Editing a nanobody against a Fido domain-containing protein

The target was a Fido domain-containing protein from Alkalihalophilus, possibly a single domain of it.

Target sequence: MQVKEYKPSSYNLDAYPILFELENHMRDTIFLNKKYYDPKDIPHVMTFSMLYLQLQKQYSKGNRAFSHLMLAFIEKSLPIRNKVCHMEEITEDEFDTLELCLKLVRIGIKNRDYKFNK

Starting nanobody, numbered sequentially rather than by an antibody scheme: QVQLVESGGGLVQPGGSLRLSCAASGFDISFASMYWVRQAPGKGPEWLSHMSLLGTYIKYTDSVKGRFTISRDNAKNTLYLQMNSLKPDDTAVYYCVARIYLLGGAYYWGQGTQVTVSS

All structures and outcomes here are a model's predictions, and none was verified by measurement.

The first candidate changed the binder's S to E at position 52, in CDR2, and scored far below the starting design. S52 had formed a hydrogen bond with target E99, whereas with glutamate the model could not place the binder reliably. A longer, negatively charged side chain facing another carboxylate was probably both crowded and repelled. The starting design remained the parent sequence, the best so far and the basis for the next edit.

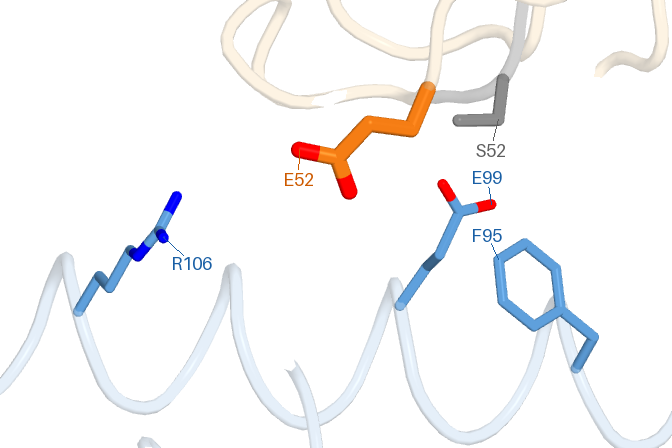
S to E at binder position 52 near target F95, E99 and R106, with the old side chain gray, the new one orange and target residues blue. Only one of the repeated predictions is pictured each time, with dashes for its possible hydrogen bonds; the description keeps to bonds found in a majority of the models.

Next came Y to K at position 107, in CDR3, which was predicted to be beneficial. The tyrosine had only grazed target E92, and the lysine made no consistent contact, although binder R99 gained a salt bridge with target D96. Extra positive charge may have suited this acidic surface, but the contacts offered no direct explanation. K107 was carried forward.

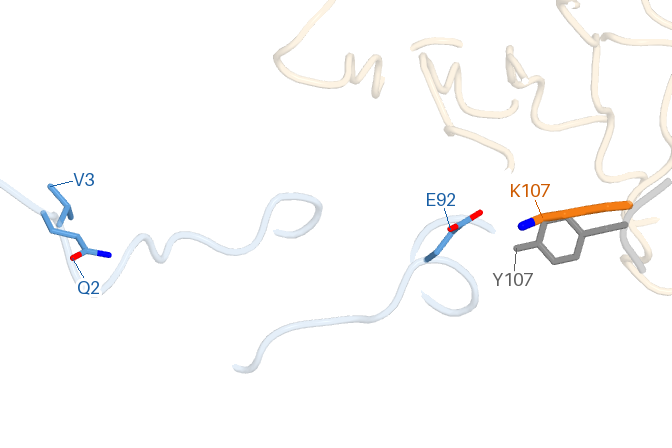
Y to K at binder position 107, with target Q2, V3 and E92.

With S to H at position 52, predicted affinity was lower than for the parent sequence. Serine had rested against target F95 and hydrogen-bonded to E99. Histidine kept these contacts and also reached target Y11 and D96, but binder L53 and T56 lost their hydrogen bonds to target E99. The ring seemed to make its contacts at its neighbors' expense, suggesting, as glutamate had, that the site needed a small residue. Serine stayed.

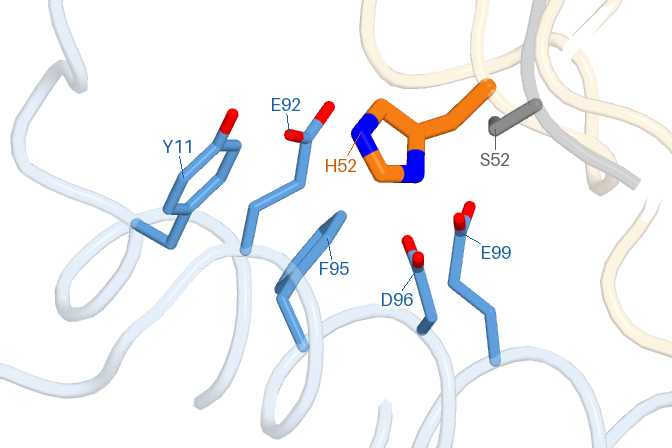
S to H at binder position 52, with target Y11, E92, F95, D96 and E99.

The candidate with L to I at position 53, in CDR2, scored above the parent sequence. Leucine had touched target E99, L100 and K103, with a backbone hydrogen bond to E99. Isoleucine traded the K103 contact for D96, and its backbone bonded to both D96 and E99. Binder H50 and Y101 gained hydrogen bonds to target E92 and D93, respectively, while binder R99 lost salt bridges to target E92 and D96. Branching closer to the backbone may have seated the loop better against the target helix. I53 joined the parent sequence.

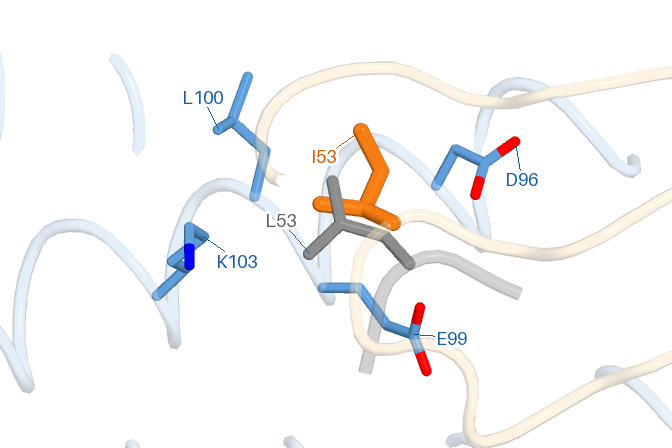
L to I at binder position 53, with target D96, E99, L100 and K103.

Changing H to S at position 50, in CDR2, was predicted to be deleterious. Histidine had hydrogen-bonded to target E92 and D96, while serine held no lasting contact and was presumably too short to reach them. Binder Y35 and I53 also lost packing against target E92 and L100, respectively. New contacts from framework residues P45 and W47 to the target's N-terminal stretch did not compensate, and H50 was retained.

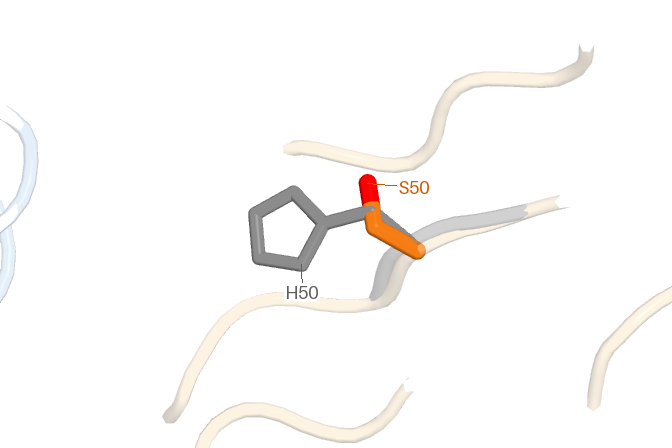
H to S at binder position 50, with the old binder overlaid on the new pose and no target residue near enough to be drawn.

The next candidate combined F to K at position 31, in CDR1, with R to K at position 99, in CDR3. Its predicted affinity was much lower. F31 had lain against target K103 and I107, but K31 touched only K103, bringing like charges together. Binder K99 kept arginine's salt bridge with target D93, while binder H50 lost its bond to target E92 and S52 its contact with target F95. Losing a hydrophobic residue at 31 was a plausible cause, but the edits could not be separated. Neither was kept.

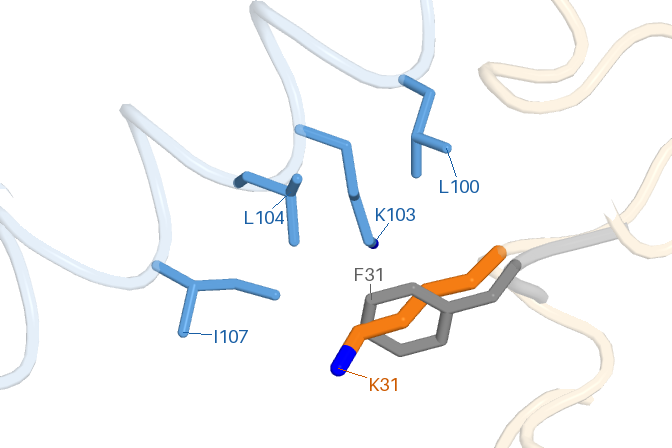
F to K at binder position 31, with target L100, K103, L104 and I107.

L to K at position 54, in CDR2, scored far below the parent sequence. The backbone hydrogen bond to target E99 survived, but leucine's packing against E99 and K103 disappeared, as did the bond from binder T56 to target E99. Although E99 is acidic, target K103 and R106 lay nearby, so a nonpolar side chain covering the carbon stems of these residues probably fitted better than another positive charge. Leucine stayed.

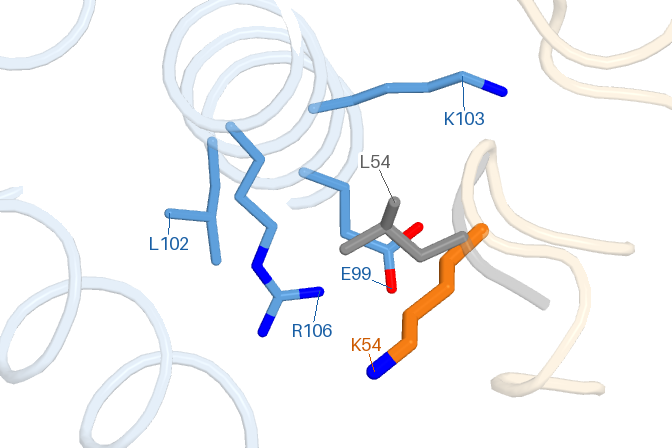
L to K at binder position 54, with target E99, L102, K103 and R106.

For T to D at position 56, also in CDR2, the predicted effect was strongly deleterious. Threonine had hydrogen-bonded to target E99, whereas aspartate merely brushed target R106. The binder shifted, losing the hydrogen bond from its S33 to target D96 and making framework contacts with the target's N-terminal stretch. As at position 52, replacing a hydroxyl with a carboxylate likely turned attraction to E99 into repulsion. The edit was dropped.

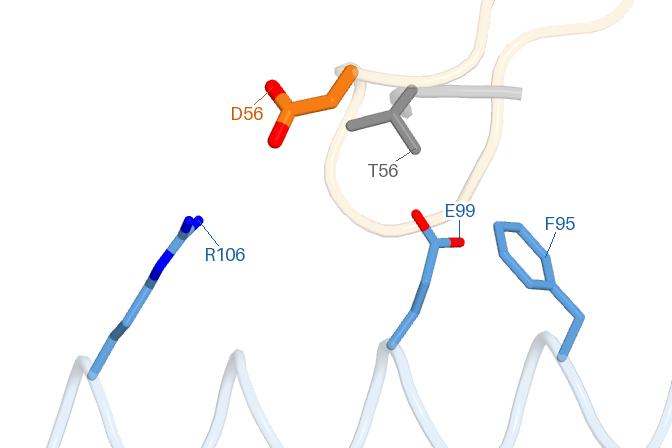
T to D at binder position 56, with target F95, E99 and R106.

Two CDR1 edits, F to L at position 31 and Y to L at position 35, together scored below the parent sequence. L31 kept the contact with target K103 and touched L100 instead of I107. Y35 had both leaned on target E92 and hydrogen-bonded to it, while L35, with no hydroxyl, scarcely reached it. That loss was the more obvious suspect, though neither edit was tested alone. The pair was discarded.

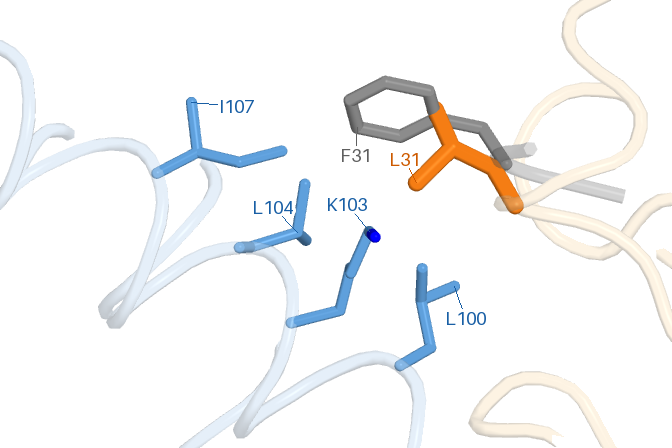
F to L at binder position 31, with target L100, K103, L104 and I107.

Predicted affinity was far lower with S to R at position 30, in CDR1. Both side chains made only glancing contact with target K103, yet the binder moved, and its S52, T56 and Y57 lost contacts with target F95, E99 and S10, respectively. Repulsion between the arginine and target K103 was possible, but the local contacts did little to explain so large an effect. S30 remained.

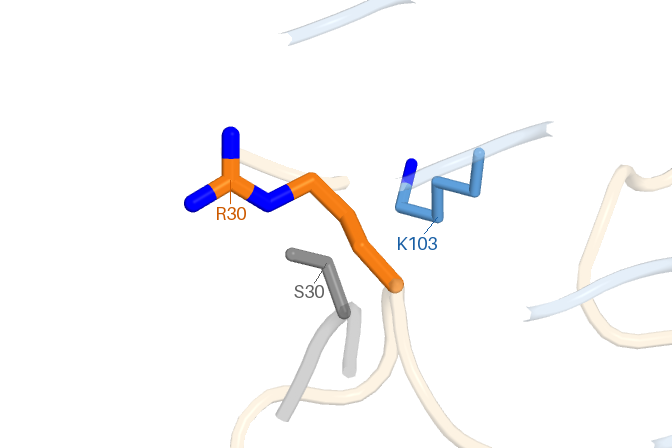
S to R at binder position 30, with target K103.

F to L at position 31 returned alongside Y to R at position 57, in CDR2, and the pair was predicted to be beneficial. L31 again touched target L100 and K103. Y57 had rested on target S10, Y11 and F95. Arginine stayed against the two aromatic rings, hydrogen-bonded to S10 and formed a salt bridge with target D14, while binder Y101 gained contact with target F73. The polar bonds offered a reasonable explanation, though credit could not be assigned to either edit alone. Both entered the parent sequence.

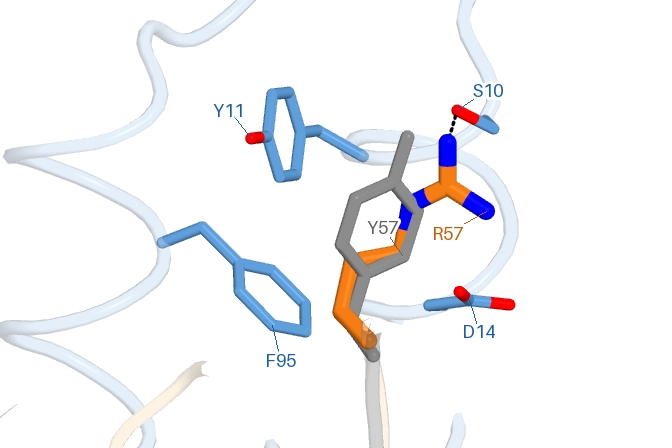
Y to R at binder position 57, with target S10, Y11, D14 and F95.

The candidate with R to N at position 57 scored above this new parent sequence. Asparagine replaced the salt bridge to target D14 with a hydrogen bond and preserved the contacts with S10, Y11 and F95. Binder K59 now bonded to target S10 and lay against Y11, although binder H50 lost its bond to target E92 and Y101 its contact with target F73. A positive charge at 57 was evidently unnecessary, and the compact, neutral amide may have let K59 approach. N57 was carried forward.

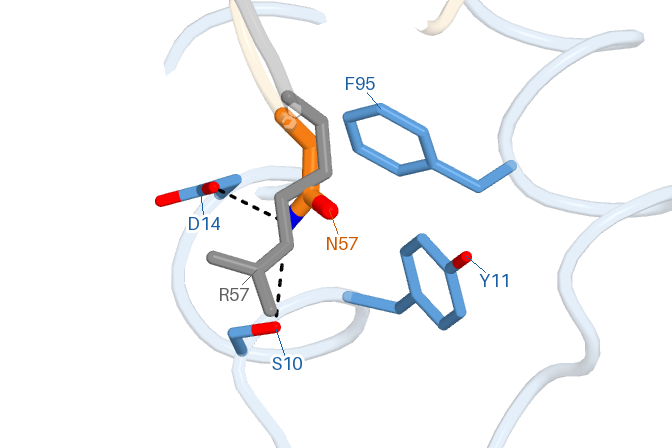
R to N at binder position 57, with target S10, Y11, D14 and F95.

I to P at position 53 gave a much lower predicted affinity. Isoleucine's backbone bonds to target D96 and E99 vanished, along with its packing against E99 and L100, leaving only a contact with D96. Binder N57 and Y101 also lost hydrogen bonds. Proline has no backbone NH to donate and restricts loop shape, which probably explained the damage. The edit was rejected.

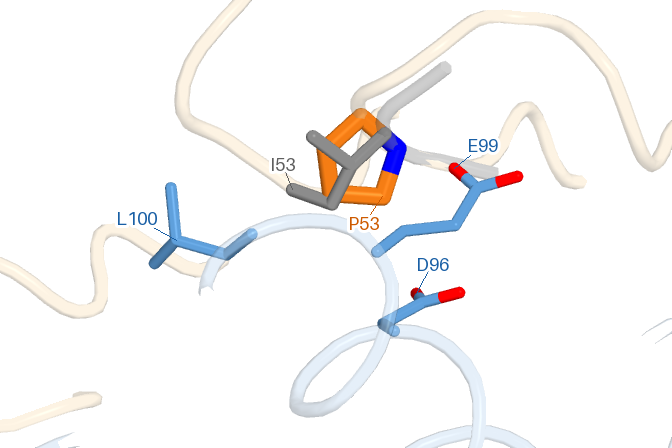
I to P at binder position 53, with target D96, E99 and L100.

I to V at position 53 was predicted to be neutral. Valine reproduced isoleucine's backbone bonds to target D96 and E99 and its packing against those residues and L100. Both side chains branch at the beta carbon, unlike leucine, so that shape seemed to matter more than isoleucine's extra carbon. The parent sequence kept I53.

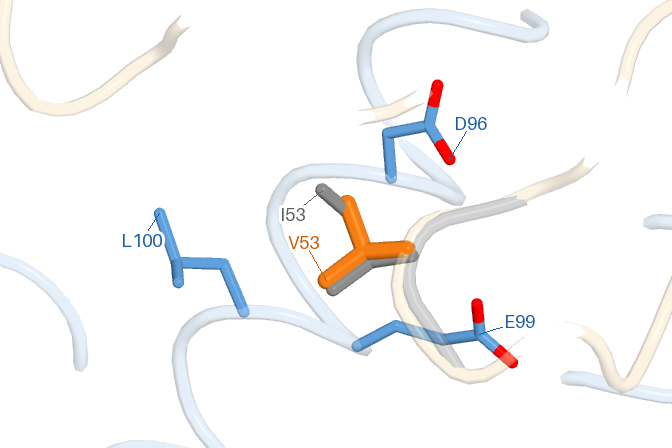
I to V at binder position 53, with target D96, E99 and L100.

Combining I to R at position 53 with R to K at position 99 scored far below the parent sequence. The model found no dependable arrangement of the complex, so nothing could be said about what replaced the contacts of I53 or the salt bridge from binder R99 to target D93. Arginine may have been too long for position 53, but the edit at 99 could also have contributed. Neither was adopted.

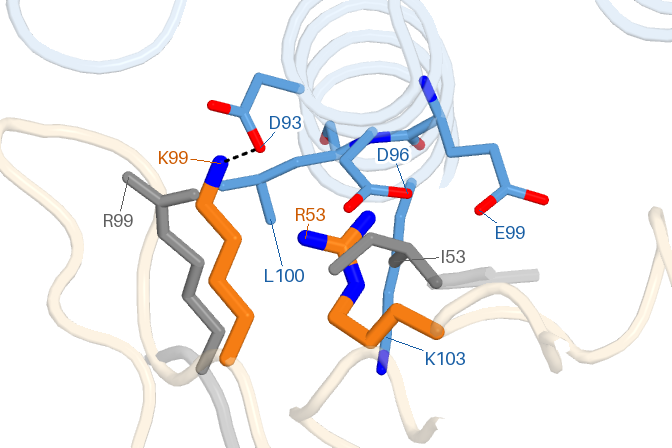
I to R at binder position 53 and R to K at 99, with target D93, D96, E99, L100 and K103.

I to W at position 53 was predicted to be strongly deleterious. Where isoleucine had fitted against target D96, E99 and L100, tryptophan left the binder's placement uncertain. Hydrophobicity alone was apparently insufficient, and the large ring probably kept the loop backbone from reaching the helix. Isoleucine stayed.

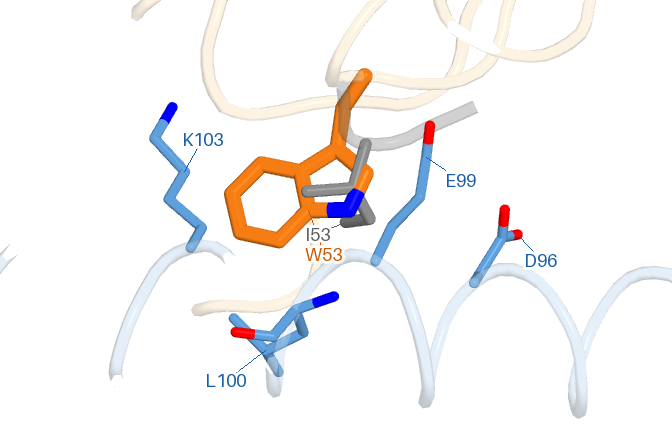
I to W at binder position 53, with target D96, E99, L100 and K103.

The best design was therefore the candidate that introduced N57. It differed from the start by F to L at position 31, L to I at 53, Y to N at 57 and Y to K at 107. It scored far above the starting design, and its interface was predicted with confidence.

Final sequence: QVQLVESGGGLVQPGGSLRLSCAASGFDISLASMYWVRQAPGKGPEWLSHMSILGTNIKYTDSVKGRFTISRDNAKNTLYLQMNSLKPDDTAVYYCVARIYLLGGAKYWGQGTQVTVSS

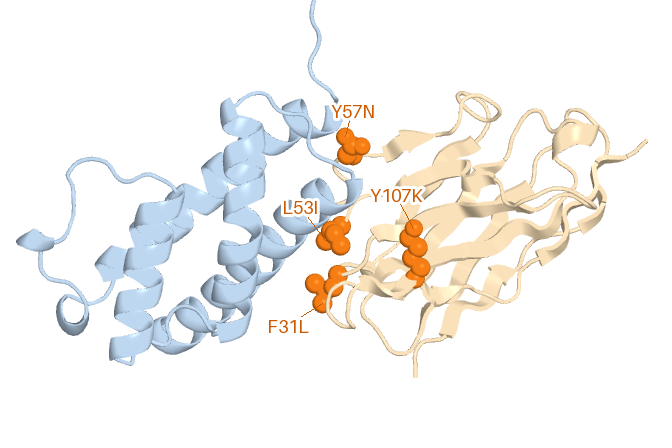
The whole final complex, with the target pale blue, the binder pale orange and side chains that differ from the start as orange spheres.

Overall, the predictions favored a CDR2 fitted closely against the acidic face of a target helix. Target E99 was central, bonding to the small hydroxyl side chains of binder S52 and T56 and to the backbone at 53 and 54. Position 53 did best with a beta-branched hydrophobic residue, I or V, and position 54 preferred leucine to lysine. Binder S33, Y35, H50, R99 and Y101 supplied polar partners for target E92, D93 and D96, though only H50 was tested alone. At binder position 57, a compact amide was favored, bonding to target S10 and D14 beside binder K59. Binder L31 and L102 added nonpolar contact, the former with target K103 and the latter with target L69, F73 and L100, while lysine was preferred to tyrosine at the peripheral binder position 107.

The predictions argued against acidic residues at binder positions 52 and 56, bulk at 52 or 53, proline at 53, and shortening H50 to serine. They also disfavored positive charge near target K103, as tried at binder positions 30 and 54 and, in a paired edit, at 31.